A nanobody against a DNA-binding protein from Alphaproteobacteria

The surface covered by the binder was a patch of strands and adjoining loops, where charged side chains lay among nonpolar ones and exposed backbone. It belonged to a DNA-binding protein from Alphaproteobacteria, of which the sequence here may be a single domain. The binder was a nanobody (VHH) of 113 residues. All structures and effects were computed, and none was measured by experiment.

Target sequence: MNDFSQIPPVYAGIFTADKPPSLIGGQCTSCGAHHFPKPDICPDCLSEVRGADFGQSATIYSVTTVRTRAPLGLPSPYSVALVDLEDVPCRIFALMDPEQAGSFSIGQRVSLHVAPIGVNNEQKACLRPYFSADK

Starting nanobody: QVQLQESGGGLVQPGGSLRLSCAASGTLDSDNPLGWYRQAPGKERELVASINGFGGTKYAESVEGRFTISRDNVKNTLYLQMNSLKPEDTAMYYCRDRLSFSWGQGTQVTVSS

The two are predicted to dock like this:
């Protein structure tokens, strides 16, 4: 069993350590709009935004494989995507599973995982959220 | 940086009730989803109830209808009311901000005759 308890998240406040993990985004208290990452103030109406569970399931809207040198210790090649979340009406930019880089298709269903990948801005190991095609 | 401390566990007979408390060292951040988790011996820790900043609640299927999560912002406390307890509910219970990556000591709940 992997013990990730000593590895910090790449960024605070964007995903849970739950099993299964979830993304945490913001929902506006006034207009109900969903935003990711969570802003302090709603960009649409300037009202307060609170944290909400954005789930773990998504569909690929667009995907690109980057074959040049990767930043922050990411493997090369790696894929990134815009994904449409299934649980809230929100499109986000996301890292795709490096083990599956280049194998993703538009419209494919994917799910959230959390694991140590690469390094943070301080060059230390960190947990990253990413989406994988399920087996 | 709010610290959370669990209490209220104990030994109870099947069908009984307990109310767990989670005291915060500072103001509970109403922006973050909070949760109660449990871990039975030999099993993975699981989320059993959550409450978001809008007061919306979710429950694991195994506890729905029996457990109720609530919060009291005046007392800075998160609660888990557990009714109709079953031996399967025996576990160490933890409260947590769902964005936290660390755990407290928890409070033991044992359901046994």
């Amino acid at each position: 069993m992997n013990d990730f308890s000593q590895i910090p998240p790449v960024y605070a406040g964007i995903f849970t350590a739950d099993k299964p993990p979830s993304l945490i985004g913001g929902q506006c208290t006034s207009c109900g709009a969903h935003h990711f990452p969570k802003p302090d103030i709603c960009p649409d109406c300037l009202s307060e935004v609170r944290g909400a569970d954005f789930g773990q399931s998504a569909t690929i809207y667009s995907v690109t494989t980057v074959r040049t040198r990767a930043p922050l210790g990411l493997p090369s090649p790696y894929s990134v995507a815009l994904v449409d979340l299934e649980d809230v009406p929100c499109r986000i930019f996301a890292l795709m599973d490096p083990e599956q880089a280049g194998s993703f298709s538009i419209g494919q269903r994917v799910s959230l995982h959390v694991a140590p990948i690469g390094v943070n801005n301080e060059q230390k190991a960190c947990l990253r959220p990413y989406f994988s095609a399920d087996k | 940086q709010v610290q959370l401390q669990e209490s209220g566990g104990g030994l109870v007979q099947p069908g009984g009730s307990l109310r767990l408390s989670c005291a915060a060292s500072g103001t509970l951040d109403s922006d973050n989803p909070l949760g109660w988790y449990r871990q039975a011996p030999g099993k993975e820790r699981e989320l059993v109830a959550s409450i978001n900043g809008f007061g919306g609640t979710k429950y694991a299927e195994s506890v729905e209808g029996r457990f109720t999560i609530s919060r009291d912002n005046v007392k800075n406390t998160l609660y888990l009311q557990m009714n109709s307890l079953k031996p399967e509910d025996t576990a160490m219970y933890y409260c947590r901000d769902r964005l936290s990556f660390s755990w407290g000591q928890g409070t033991q709940v044992t359901v046994s005759s």

Residues are numbered sequentially along each chain, without an antibody numbering scheme. In the starting model, the nanobody's CDR1 and CDR2 loops lay against the strands bearing target I24, Q27, R50 and G51. CDR3 reached target D53 and the loop residues from P9 to D18, while the framework touched target D18 and K19. Each design made one edit to the parent sequence, meaning the best sequence found up to that point.

1. Binding was evaluated for N52->D, in CDR2, and the edit was predicted to help. Both the asparagine and the aspartate only grazed target G51, so the contacts did not explain the gain. The edit added a negative charge with little change of shape, and a longer-range attraction to target R50 was one possible cause. D52 was carried into the parent sequence.

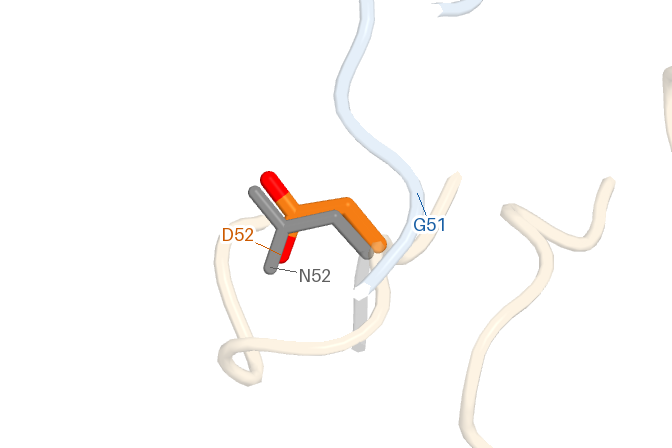
The N52->D edit beside target G51, with the old side chain in gray, the new one in orange and the target's residues in blue. In every panel, a dashed line is a polar contact in that particular model; some don't hold up in repeat predictions, and the text doesn't count them.

2. Benchmarked against the parent sequence, the G53->L design ranked higher for predicted binding. The glycine in CDR2 had made a backbone hydrogen bond to target R50, whereas leucine packed against that residue. Arginine offers a stretch of hydrocarbon below its charged tip, and covering it may have been the benefit. Elsewhere, binder D31 gained a salt bridge to target R50, binder L47 a backbone hydrogen bond to target K19, and binder K58 packing against target D53. In CDR3, L99 and F101 left target F15, and F101 also left target A17. L53 was kept.

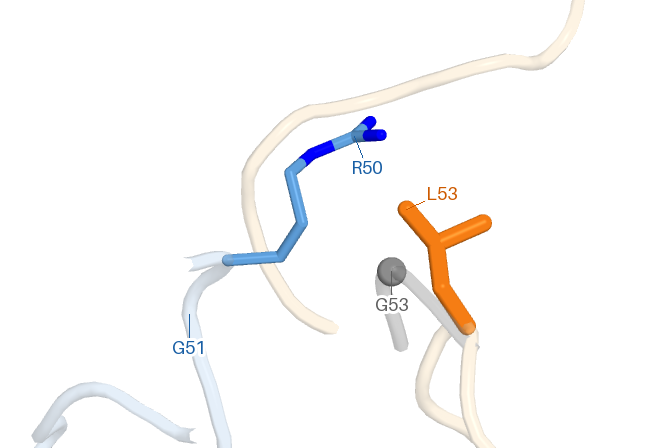
The G53->L edit, shown with target R50 and G51.

3. The modelled effect of F54->T, at the next CDR2 position, was a large loss in affinity. The phenylalanine had rested on target Q27, T29 and R50, but the short, polar threonine scarcely reached Q27 and R50. A broad ring was apparently needed to span these side chains. A new salt bridge from binder D31 to target K38 and packing of binder D52 on target A52 did not compensate, and binder E44 lost its packing on target K19. F54 stayed.

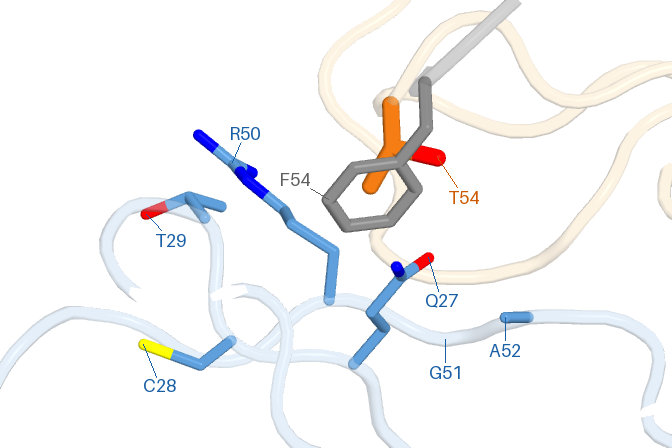
The F54->T edit amid target Q27, C28, T29, R50, G51 and A52.

4. The L99->V design, edited in CDR3, was predicted to bind the target less well. Valine touched the same target residues as leucine, G13 and I24, although a shorter side chain that branches next to the backbone may have fitted them differently. Binder F101 gained packing on target F15, T16 and A17. Against this, binder L47 lost its backbone hydrogen bond to target K19, binder K58 its salt bridge to target D87, and binder R98 its hydrogen bond to target S22. The cost may have lain in these indirect changes, and leucine was retained.

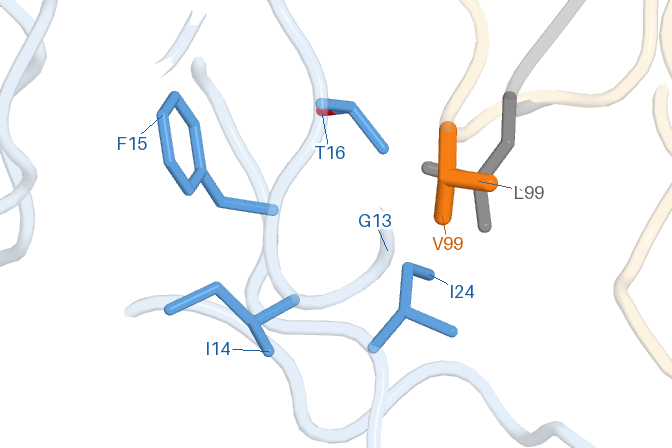
The L99->V edit near target G13, I14, F15, T16 and I24.

5. With L53->F in the binder, predicted binding improved. Leucine had packed only on target R50, and phenylalanine extended that contact to target T29. The wider, flat side chain probably covered more of this surface, and an aromatic face is also a favorable partner for the charged group of arginine. CDR2 now presented adjacent phenylalanines to the same patch. The parent sequence from here carried D52 and F53.

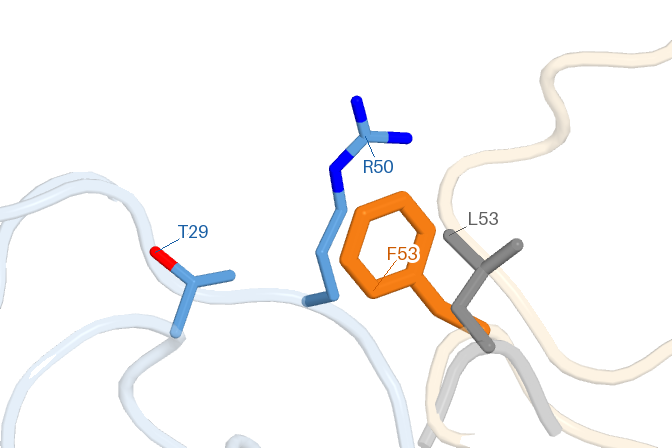
The L53->F edit with target T29 and R50.

6. Binding was assessed for D29->I, in CDR1, and the edit was predicted to hurt. In the parent sequence, this aspartate formed a salt bridge with target R50. Isoleucine made no lasting contact with the target, and the neighboring binder S30 lost its backbone hydrogen bond to R50. The design thus appeared to give up polar contacts without gaining any nonpolar packing in return. D29 was retained.

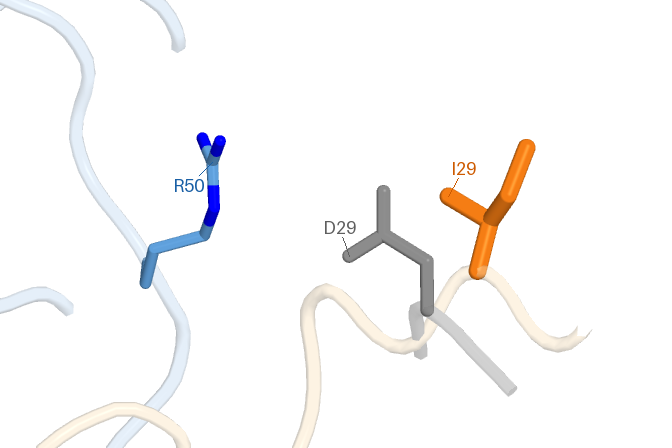
The D29->I edit and target R50.

7. Set against the parent sequence, the F53->P design ranked far lower for predicted binding. Proline still packed on target R50 but did not reach target T29. Target R50 also lost its salt bridge with binder D29 and its backbone hydrogen bond with binder S30, and the backbone bond between binder L47 and target K19 disappeared. Binder L99 and F101 regained target F15, and F101 target A17, without rescuing the design. Besides covering less surface, proline restricts the backbone and may have distorted CDR2. F53 stayed.

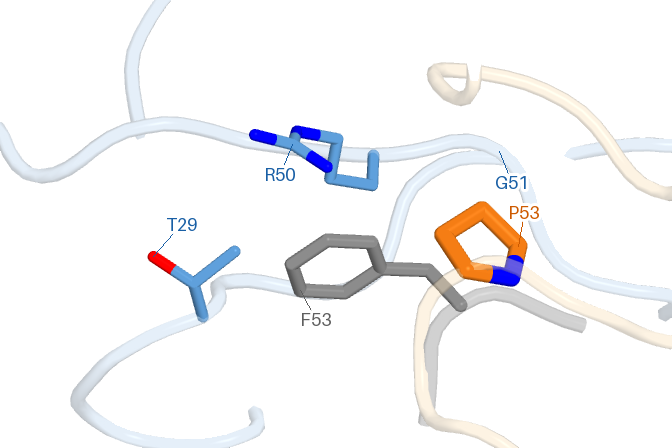
The F53->P edit beside target T29, R50 and G51.

8. For R98->Y, in CDR3, the computation indicated a large loss in affinity. The arginine had formed salt bridges with target D18 and D53 and a hydrogen bond with target S22. With tyrosine, the nanobody was modelled in a different pose, where the new side chain only brushed target F93. A neutral ring could not supply the charge pairing, which suggested that R98 had helped to fix the orientation of the whole binder. The parent sequence was unchanged.

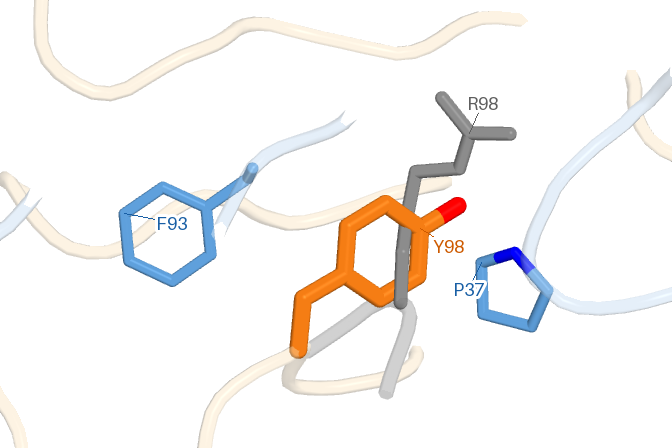
The R98->Y edit with target P37 and F93, the old binder laid onto the new pose.

9. The K58->R design was predicted to bind the target about as well as the parent sequence. The lysine, in CDR2, packed on target D53 and formed salt bridges with target D53 and D87. Arginine preserved these and added a hydrogen bond to the backbone of D53 and packing on D87. The additions brought no clear benefit, perhaps because either side chain already supplied the positive charge suited to this acidic spot. K58 was kept.

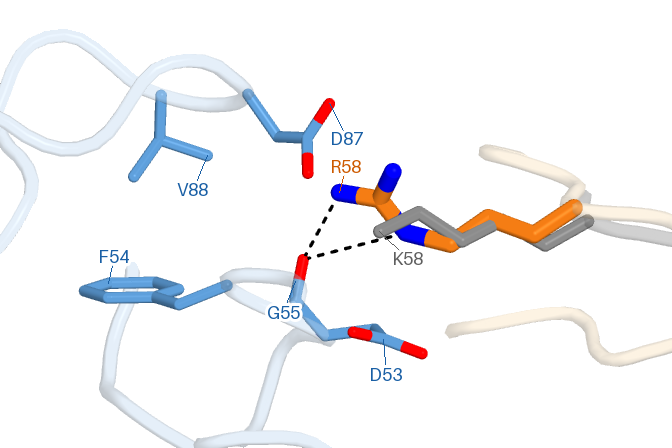
The K58->R edit near target D53, F54, G55, D87 and V88.

10. With L99->R in the binder, predicted binding worsened greatly. Arginine maintained the packing on target G13 and I24 and even added a hydrogen bond to the backbone of G13. However, it put a charge against a nonpolar spot without forming a salt bridge, and the cost of shedding water there may have exceeded the gain. In CDR1, D29 and S30 also lost their polar contacts with target R50. L99 remained.

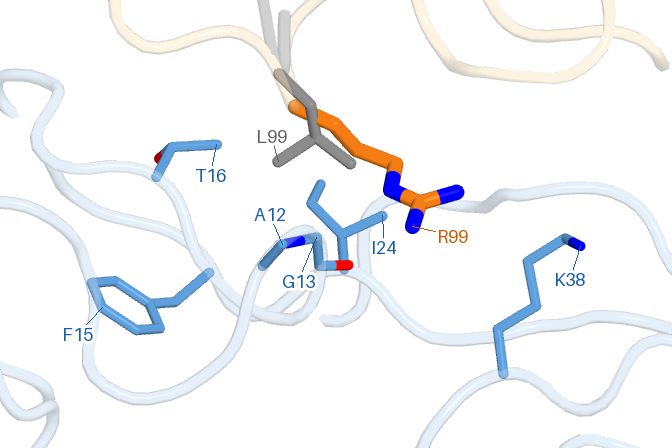
The L99->R edit among target A12, G13, F15, T16, I24 and K38.

11. Binding was evaluated for R98->H, and the edit was predicted to hurt severely. The nanobody could not be placed on the target with confidence, so no contacts could be assigned to the histidine. This side chain is shorter than arginine and mostly uncharged at neutral pH, making it a poor substitute in the links to target D18, D53 and S22. R98 was retained.

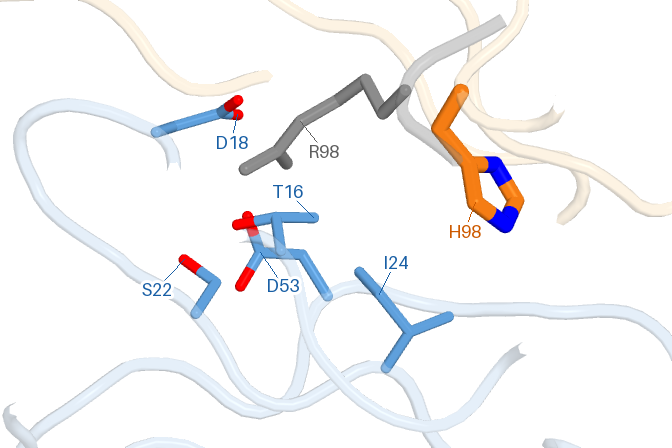
The R98->H variant laid onto the earlier design's pose, with target T16, D18, S22, I24 and D53.

12. Compared with the parent sequence, the D31->Y design ranked about equally for predicted binding. The aspartate, in CDR1, had formed a salt bridge with target K38, while tyrosine packed on target R50 instead. The backbone hydrogen bond to target G51 survived the exchange. Binder D29 and S30 lost their polar contacts with R50, so the new packing may have roughly balanced what was given up. D31 stayed in the parent sequence.

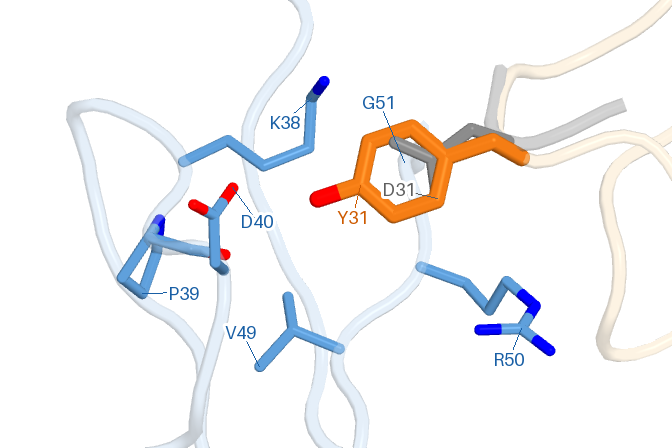
The D31->Y edit with target K38, P39, D40, V49, R50 and G51.

13. The expected result of P33->V, also in CDR1, was a loss in affinity. Both side chains packed on target I24, G51 and A52, so the local contacts offered no explanation. Binder D31 gained packing on target R50, while binder L47 lost its backbone hydrogen bond to target K19. The rigidity of proline may have helped to hold this loop in a suitable shape, and P33 was kept.

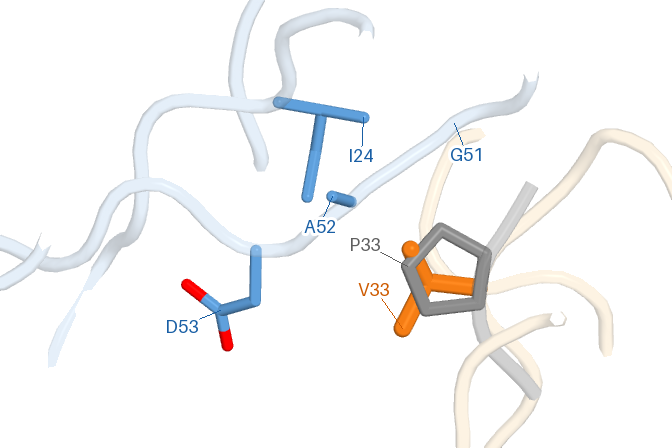
The P33->V edit against target I24, G51, A52 and D53.

14. The R98->F design was predicted to bind the target far worse. As with histidine, no reliable pose emerged. Phenylalanine has neither a charge nor a side-chain hydrogen-bond donor to offer target D18, D53 and S22. Together with the tyrosine result, this implied that bulk could not stand in for positive charge at this position. The arginine stayed.

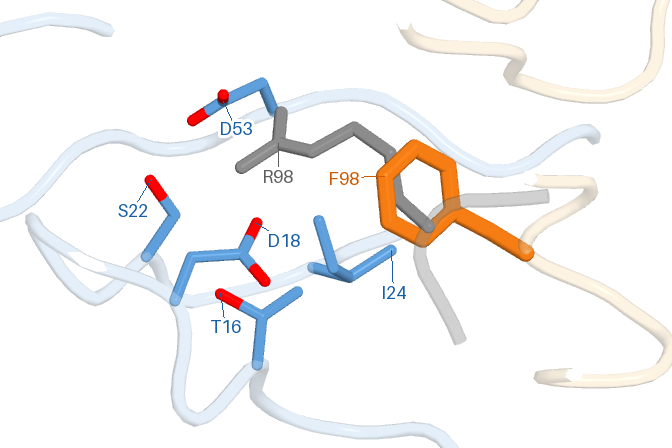
The R98->F variant laid onto the earlier design's pose, beside target T16, D18, S22, I24 and D53.

15. With L99->G in the binder, predicted binding worsened. Removing the side chain left only glancing contact with target G13, F15 and I24. Binder P33 also came away from target I24, and the backbone hydrogen bonds from binder S30 to target R50 and from binder L47 to target K19 were lost. Binder R98 and F101 gained packing on target T16, and F101 on target F15. Read with the valine and arginine designs, this suggested a preference for a nonpolar side chain of leucine's size, and L99 was retained.

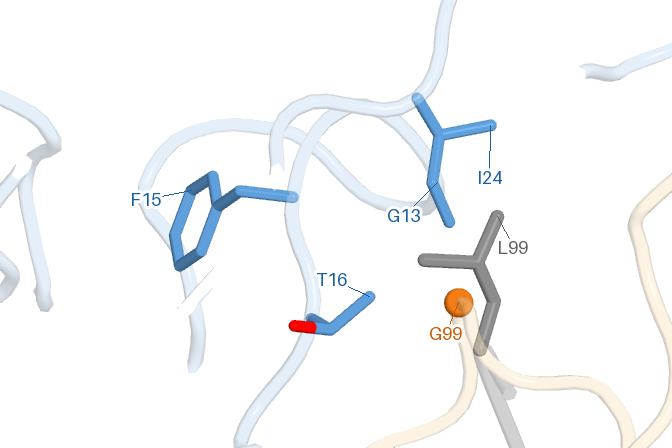
The L99->G edit near target G13, F15, T16 and I24.

16. Binding was assessed for R98->K, and the edit was predicted to hurt, though less than the ring substitutions had. Lysine kept the salt bridge to target D53 and packed on target T16, but lost the links to target D18 and S22. Binder D29 gained a backbone hydrogen bond to target R50, and binder P33 gained packing on target D53. Positive charge seemed to preserve part of the interaction, while only the broad, forked tip of arginine engaged D18, D53 and S22 together. R98 was kept.

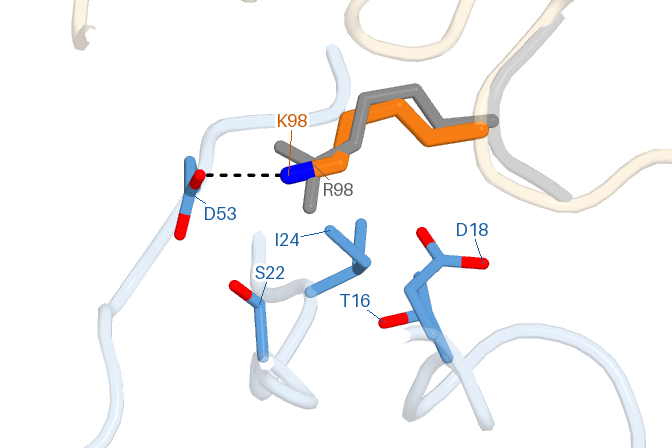
The R98->K edit with target T16, D18, S22, I24 and D53.

The best design overall was design 5, which differed from the start by N52->D and G53->F, the latter reached by way of leucine. It ranked far above the starting nanobody for predicted binding, and its interface was modelled with confidence.

Final nanobody: QVQLQESGGGLVQPGGSLRLSCAASGTLDSDNPLGWYRQAPGKERELVASIDFFGGTKYAESVEGRFTISRDNVKNTLYLQMNSLKPEDTAMYYCRDRLSFSWGQGTQVTVSS

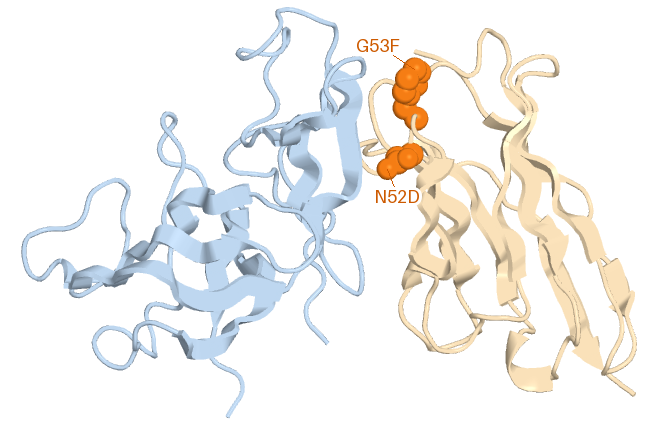
The whole final complex, with the target in pale blue, the binder in pale orange and the side chains that differ from the start as orange spheres.

For this target, the predictions favored an arginine at binder position 98, joining target D18, D53 and S22. They also favored phenylalanines at binder positions 53 and 54, over the strand surface around target Q27, T29 and R50. Nonpolar contact with target I24 was best supplied by binder L99 and P33. Aspartate was preferred at binder position 29, where it paired with target R50, and at position 52, for reasons the contacts left open. Binder position 58 accepted lysine or arginine opposite target D53 and D87, and position 31 accepted aspartate or tyrosine. Binder Y37 and R96 also engaged target D18, but were never varied.

The changes most strongly disfavored were a ring in place of binder R98, a small polar residue at binder position 54, proline at 53 and a positive charge at 99. Smaller side chains at 99 carried a lesser predicted cost. Extra contacts were no guarantee of better predicted binding: packing of CDR3 on target F15 reappeared only in designs that ranked below their parent sequence.